A nanobody against an Asp23/Gls24 family envelope stress response protein

The target was an Asp23/Gls24 family envelope stress response protein from Actinomycetes, and the binder was a nanobody (VHH) of 121 residues.

Target sequence: MSSDDAELIAEAVTAVDGVAALHAGMFGEVATYLPGRRVPGIRIGPDRVDVHVSLTLDAPVRATASAIQAAVGALTDLPVDVTVEDLVPVTPASRRDLR

Starting design: EVQLVESGGGLVQPGGSLRLSCAASGFIFRLNRMYWVRQAPGKGLEWVSEISQDGGTTKYPDSVKGRFTISRDNAKNTLYLQMNSLRPEDTAVYYCAKPYGRGEPIESGYRGQGTLVTVSS

Predicted complex (target, then binder):
Amino acid sequence: MSSDDAELIAEAVTAVDGVAALHAGMFGEVATYLPGRRVPGIRIGPDRVDVHVSLTLDAPVRATASAIQAAVGALTDLPVDVTVEDLVPVTPASRRDLR
Amino acid sequence: EVQLVESGGGLVQPGGSLRLSCAASGFIFRLNRMYWVRQAPGKGLEWVSEISQDGGTTKYPDSVKGRFTISRDNAKNTLYLQMNSLRPEDTAVYYCAKPYGRGEPIESGYRGQGTLVTVSS
Repeated sequence: MSSDDAELIAEAVTAVDGVAALHAGMFGEVATYLPGRRVPGIRIGPDRVDVHVSLTLDAPVRATASAIQAAVGALTDLPVDVTVEDLVPVTPASRRDLR
Repeated sequence: EVQLVESGGGLVQPGGSLRLSCAASGFIFRLNRMYWVRQAPGKGLEWVSEISQDGGTTKYPDSVKGRFTISRDNAKNTLYLQMNSLRPEDTAVYYCAKPYGRGEPIESGYRGQGTLVTVSS
């Protein structure tokens, strides 16, 4: 597995409006492990890609999950399963700036 | 952006062979099925071959089965088509292709500029 694949997917996911963070699951069980690091919330299997996220409280959940699937679907034709683990409060520092 | 660049076409006599290549970028190549399609002069687009993400499954229509072989090198982001026992009816512009998204038809997907294969005496 190329060390870039999970990071490219992670970048595409975190760029979607409404995504607060990648989420490794309740017990840290969802991640891609690379030499010396891990990419939480991304698992690339032989049959699918699993994406686990926290969304902001104001994010439309179904629409945001669909946008995540579309963003990842630009990189792979594997099925993409999106799991929303948590909804978290928005802070001014974490909201995407429209400047 | 998805970029697909075909090469290796040319003029060849019937019974001859050619190997086409396709350089891919702008997506995660090893995680996408890939296709060859072709368009003969004055005709519509024809599916020629399909290969799975890891190269383990290949598919061909009866018109080319046994003569054409699709393969891929995921380390080089390159797709190949080996064409043997070429016939005049194989004359076409050959395109490397992928669907716009999962479940989308290949006929309307991404294609490169194509590479012309002419099979003539």

Residues are numbered sequentially along each chain, not by an antibody scheme. All structures, and all judgments of whether a swap strengthened, weakened or preserved binding, were computed rather than measured.

The starting design met the target mainly through CDR1. Binder Phe27 rested against target Leu75, while binder Ile28 lay among the target's helical residues Asp5, Leu8, Ile9 and Leu75. Binder Arg30 formed a salt bridge with target Asp5, and binder Leu31, Asn32 and Arg33 made hydrogen bonds along target Leu75, Thr76 and Asp77, where a helix gives way to a loop. From CDR2, Gln53 reached target Asp77, and from CDR3, Arg102 leaned on target Pro79. This design was the first running best, and each swap was made on the running best of the time.

1. Binder Gln53, which hydrogen-bonded to target Asp77, was changed to Ser. After this swap, the binder was predicted to hold the target far more loosely than the running best did. Ser53 made no lasting contact, probably because it was too short. Binder Asn32 and Arg33 each lost a hydrogen bond to target Asp77, and binder Ile28 left target Leu8. New contacts, from binder Leu31 to target Leu78 and from binder Lys98 to the backbone of target Ala74, evidently did not compensate.

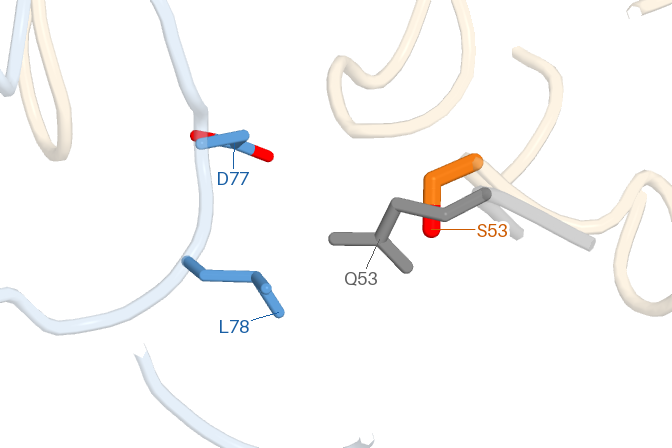
Gln53 to Ser, with the old side chain in gray, the new one in orange and target Asp77 and Leu78 in blue. Dashes in these pictures mark polar contacts in a single prediction; only those that persist from model to model count as bonds in the text.

2. Binder Asn32 hydrogen-bonded to the backbone of target Leu75 and Asp77 and lay against Thr76 and Asp77. Consider Asn32 to Ser, which greatly worsened predicted binding. The binder could no longer be placed on the target with confidence. An amide can donate and accept hydrogen bonds through separate atoms, and a short hydroxyl probably could not span the same backbone groups.

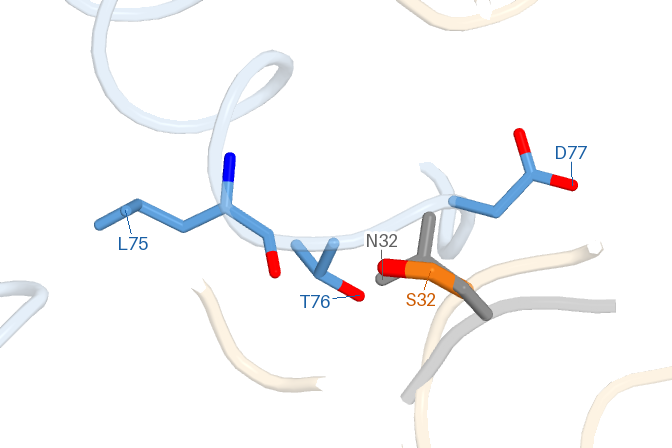
Asn32 to Ser, beside target Leu75, Thr76 and Asp77.

3. The swap Gln53 to His put a ring in place of the binder amide that bonded to target Asp77. Its status was a predicted affinity much diminished versus the running best. No reliable pose emerged. Histidine can form hydrogen bonds, but it may have lacked the reach and flexibility to do so here.

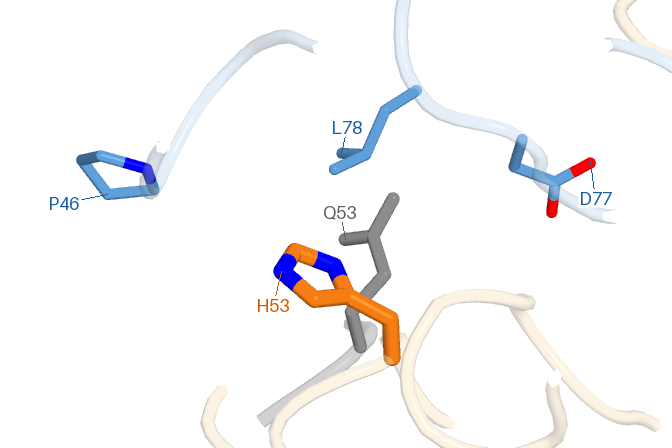
Gln53 to His, with target Pro46, Asp77 and Leu78.

4. Asn32 to Lys replaced the binder amide that bridged the backbone of target Leu75 and Asp77. This variant's computed affinity sank far below that of the running best, and its placement was uncertain. Lysine's long side chain, which cannot accept a hydrogen bond when charged, was probably a poor match for backbone so close at hand.

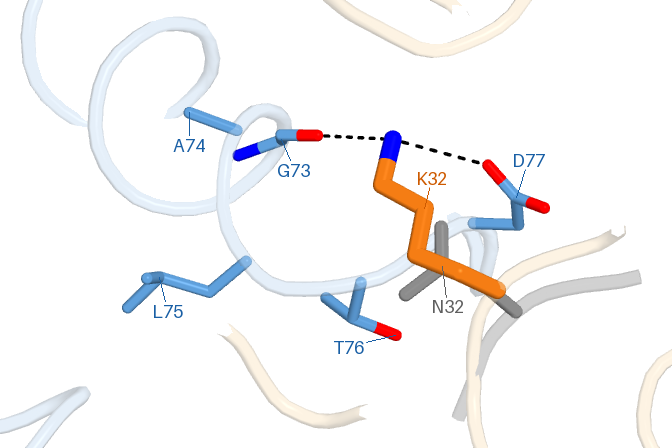
Asn32 to Lys, along the target segment from Gly73 to Asp77.

5. Binder Ile28 touched target Asp5, Leu8, Ile9 and Leu75 and shared a main-chain hydrogen bond with Leu75. With the running best as the baseline, Ile28 to Asn sharply lowered predicted affinity. The model gave no dependable complex. A polar amide would be costly to strip of water against this largely hydrophobic patch, which may explain the loss.

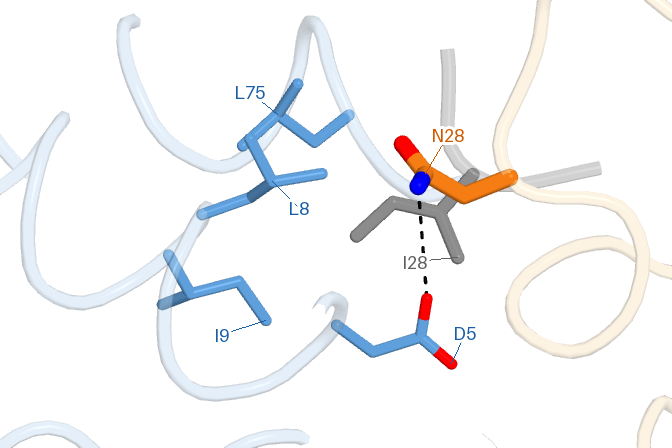
Ile28 to Asn, with target Asp5, Leu8, Ile9 and Leu75.

6. Binder Arg102 lay against target Pro79. After Arg102 to Lys, the binder was expected to grip the target much more loosely than the running best did. Lys102 only grazed the proline. Since the positive charge was preserved, the broad, flat guanidinium group probably mattered as a packing surface.

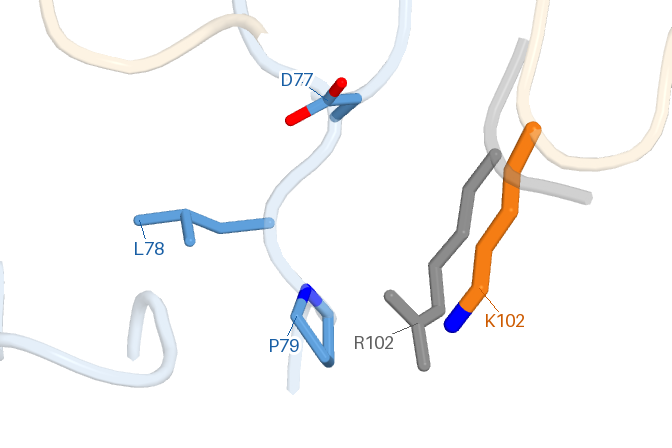
Arg102 to Lys, near target Asp77, Leu78 and Pro79.

7. Binder Arg33 held target Asp77 through a salt bridge and a hydrogen bond from its own backbone. The next design carried Arg33 to Tyr, which severely worsened modelled binding. No trustworthy pose was found. A neutral aromatic ring cannot form a salt bridge, so lost charge pairing was a likely cause.

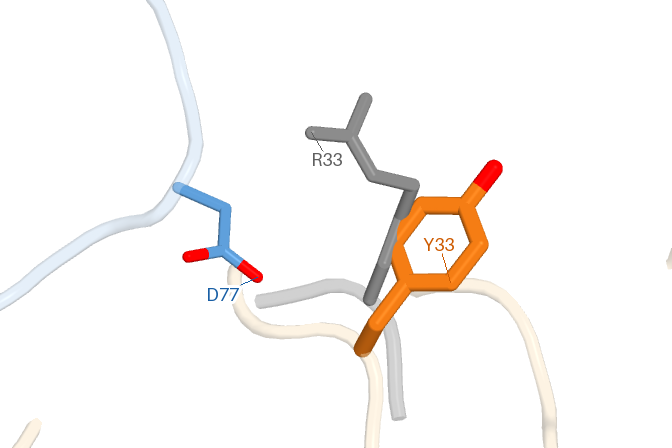
Arg33 to Tyr, with target Asp77.

8. Asn32 to Tyr placed an aromatic ring where the binder had bonded to the backbone of target Leu75 and Asp77. The computed verdict was affinity greatly diminished versus the running best. The binding arrangement was unresolved, but the ring was plausibly too bulky and unable to reproduce the amide's bonds.

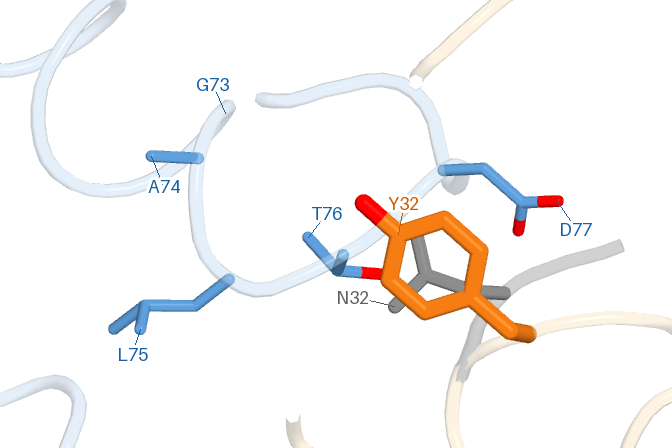
Asn32 to Tyr, alongside target Gly73 through Asp77.

9. Asn32 to Asp kept the shape of the binder side chain lying against target Thr76 and Asp77 but made it acidic. This variant's predicted affinity fell far below that of the running best, with no convincing pose. A carboxylate cannot donate a hydrogen bond to a backbone carbonyl and might also be repelled by target Asp77. Size alone was apparently not enough.

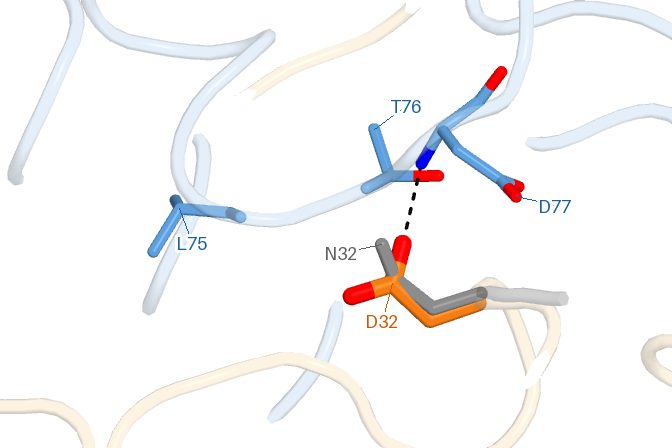
Asn32 to Asp, with target Leu75, Thr76 and Asp77.

10. Binder Arg30 formed a salt bridge with target Asp5. Relative to the running best, Arg30 to Asn lowered predicted affinity. Asn30 still reached the aspartate, now through a neutral hydrogen bond. The contacts alone did not establish whether that exchange or some effect on the loop caused the decline.

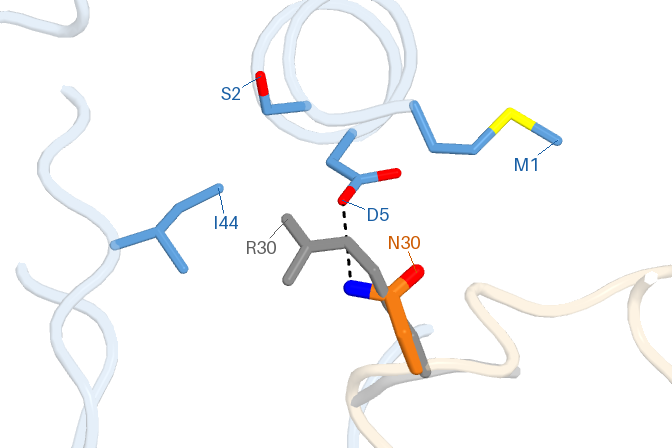
Arg30 to Asn, near target Met1, Ser2, Asp5 and Ile44.

11. Binder Leu31 nestled against target Ile44 and Thr76, while its backbone hydrogen-bonded to Thr76 and to the main chain of Asp77. After Leu31 to Arg, the binder was predicted to hold on far more loosely than the running best did. It could not be positioned reliably. A long, charged side chain probably suited the surface at target Ile44 poorly and may have disturbed the backbone pairing.

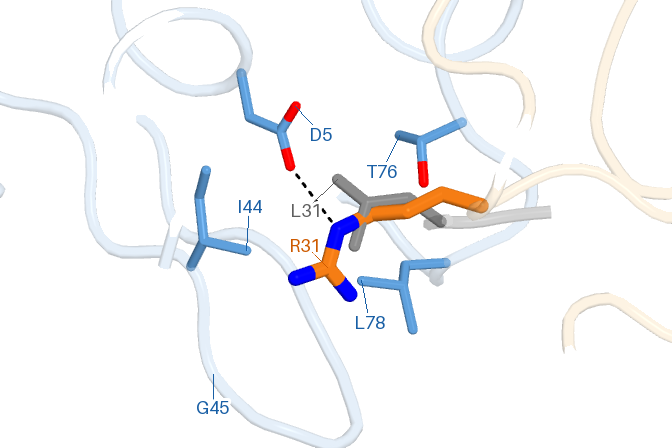
Leu31 to Arg, with target Asp5, Ile44, Gly45, Thr76 and Leu78.

12. Binder Arg30, the salt-bridge partner of target Asp5, was changed again. Consider Arg30 to His, which worsened predicted binding. His30 both touched and hydrogen-bonded to Asp5, while binder Asn32 lost its packing against target Asp77. A small shift in CDR1 may have contributed, although the contacts gave no firm explanation.

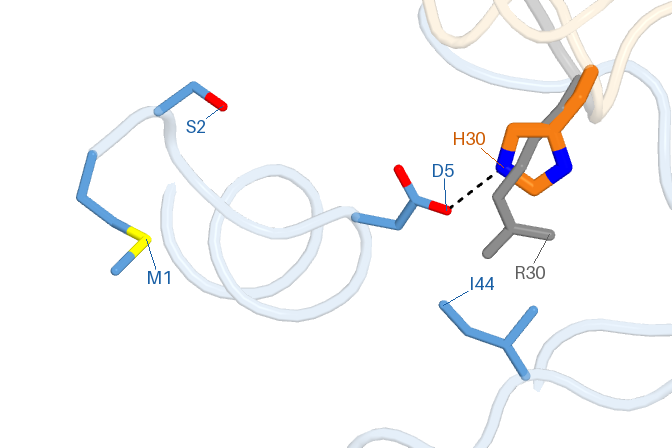
Arg30 to His, with target Met1, Ser2, Asp5 and Ile44.

13. Leu31 to Lys altered the binder side chain that sat against target Ile44 and Thr76. Its status was a modelled affinity heavily diminished versus the running best. As with arginine, no credible pose resulted, suggesting that this site tolerated a long, positive side chain poorly in place of a branched hydrocarbon.

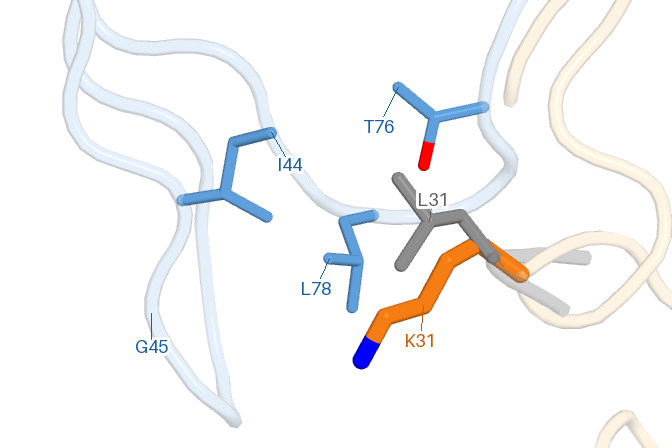
Leu31 to Lys, beside target Ile44, Gly45, Thr76 and Leu78.

14. Arg30 to Gly removed the binder side chain that paired with target Asp5. This variant's predicted affinity rose above that of the running best, and the swap was carried forward. Gly30 made no persistent contact with the target, so the contacts did not explain the gain. Glycine permits backbone angles that are difficult for other residues and may have let CDR1 settle with less strain. On that reading, Asn and His had given up the salt bridge without providing as much freedom.

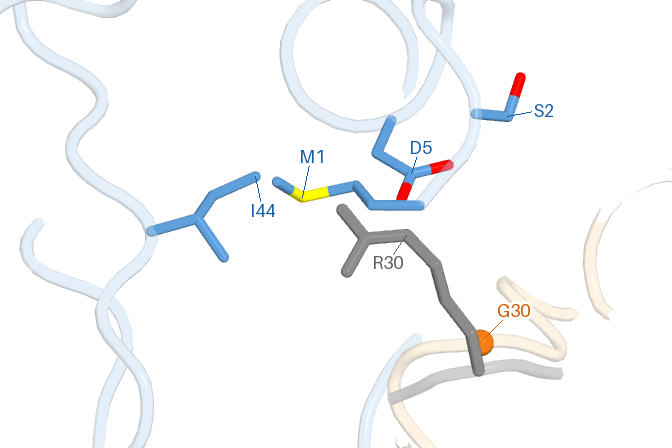
Arg30 to Gly, near target Met1, Ser2, Asp5 and Ile44.

15. Binder Asn32 still bonded to the backbone of target Leu75 and Asp77. With the running best, now carrying Gly30, as the baseline, Asn32 to Ile steeply lowered computed affinity. No secure placement was found. Isoleucine's side chain cannot form hydrogen bonds, so it probably left those backbone groups without a partner.

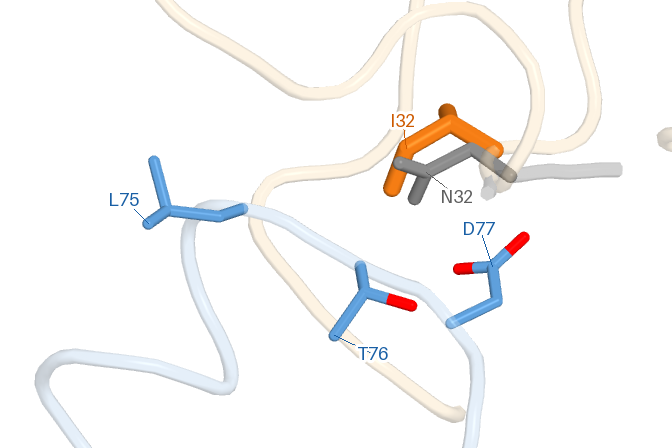
Asn32 to Ile, beside target Leu75, Thr76 and Asp77.

16. Binder Tyr100, in CDR3, had no regular contact with the target. After Tyr100 to Phe, the binder was predicted to hold on about as tightly as the running best did. Phe100 likewise made no lasting contact, suggesting that the hydroxyl mattered little to the interface. The swap was not kept.

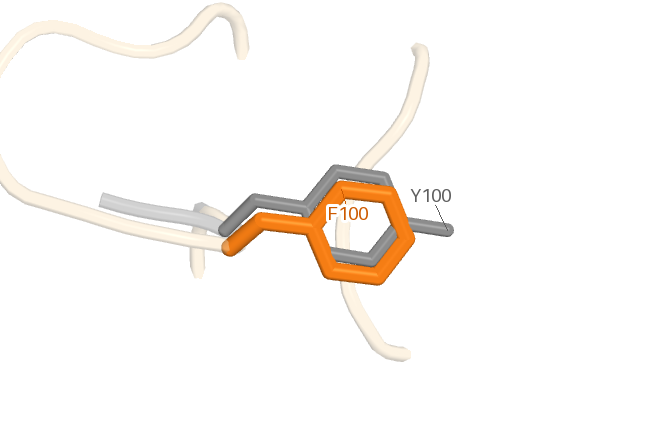
Tyr100 to Phe, with no target residue close enough to be drawn.

17. Binder Gln53 hydrogen-bonded to target Asp77. Consider Gln53 to Arg, which improved predicted binding and joined Gly30 in the running best. Arg53 formed a salt bridge with Asp77 and also lay against target Leu78. Arginine probably supplied the reach that Ser and His lacked, together with a complementary charge and more surface for packing.

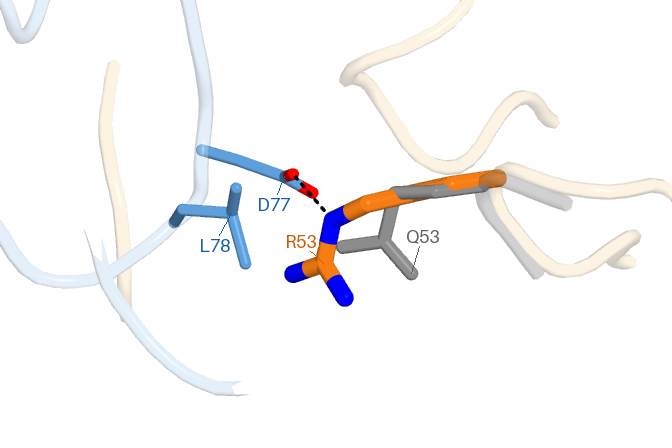
Gln53 to Arg, with target Asp77 and Leu78.

18. Arg53 to Asn put a short amide in place of the binder side chain that paired with target Asp77 and touched Leu78. The computed verdict was affinity greatly diminished versus the running best. Asn53 only brushed target Pro46 and Leu78, and binder Leu31 lost a contact that it had by then made with target Asp5. Asparagine is one methylene shorter than glutamine, which had reached Asp77, so length again seemed to matter.

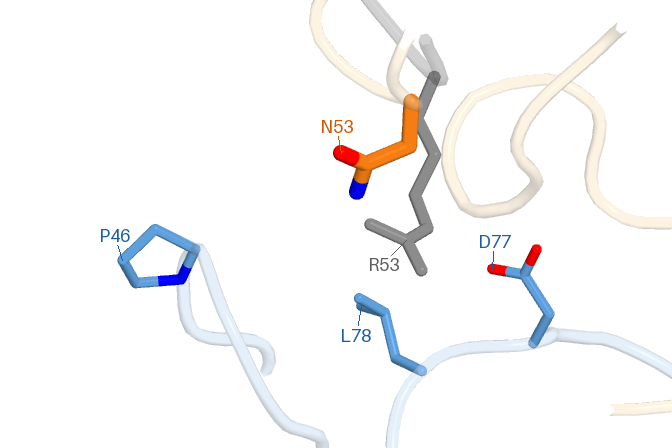
Arg53 to Asn, near target Pro46, Asp77 and Leu78.

The best design overall was design 17, which carried Arg30 to Gly and Gln53 to Arg. It was predicted to bind far better than the starting design, and its interface was modelled with confidence.

Final design: EVQLVESGGGLVQPGGSLRLSCAASGFIFGLNRMYWVRQAPGKGLEWVSEISRDGGTTKYPDSVKGRFTISRDNAKNTLYLQMNSLRPEDTAVYYCAKPYGRGEPIESGYRGQGTLVTVSS

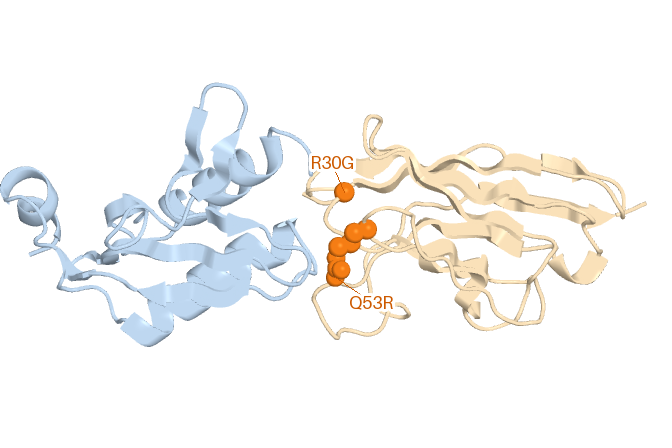
The whole final complex, with the target in pale blue, the binder in pale orange and the swaps Arg30 to Gly and Gln53 to Arg marked by orange spheres.

The predictions favored a binder organized around target Asp77, with binder Arg33 and Arg53 both forming salt bridges to it. Position 53 appeared to need a long hydrogen-bond donor, preferably a positive one: Arg surpassed Gln, whereas Ser, His and Asn were heavily disfavored, as was Tyr at position 33. At binder position 32, the predictions favored Asn, whose amide bonded to the target backbone. The smaller, bulkier, charged and hydrophobic replacements tried there all fared much worse.

Around this polar center, the predictions favored hydrophobic side chains, with binder Ile28 against target Leu8, Ile9 and Leu75, and binder Leu31 against target Ile44 and Thr76. They argued against a polar amide at 28 or a positive charge at 31. Binder Phe27 also covered target Leu75, though it was never varied. Against target Pro79, binder Arg102 was strongly preferred to Lys, while the hydroxyl of binder Tyr100 made little difference. At binder position 30, the predictions favored Gly over Arg, Asn and His, even though each of those side chains contacted target Asp5.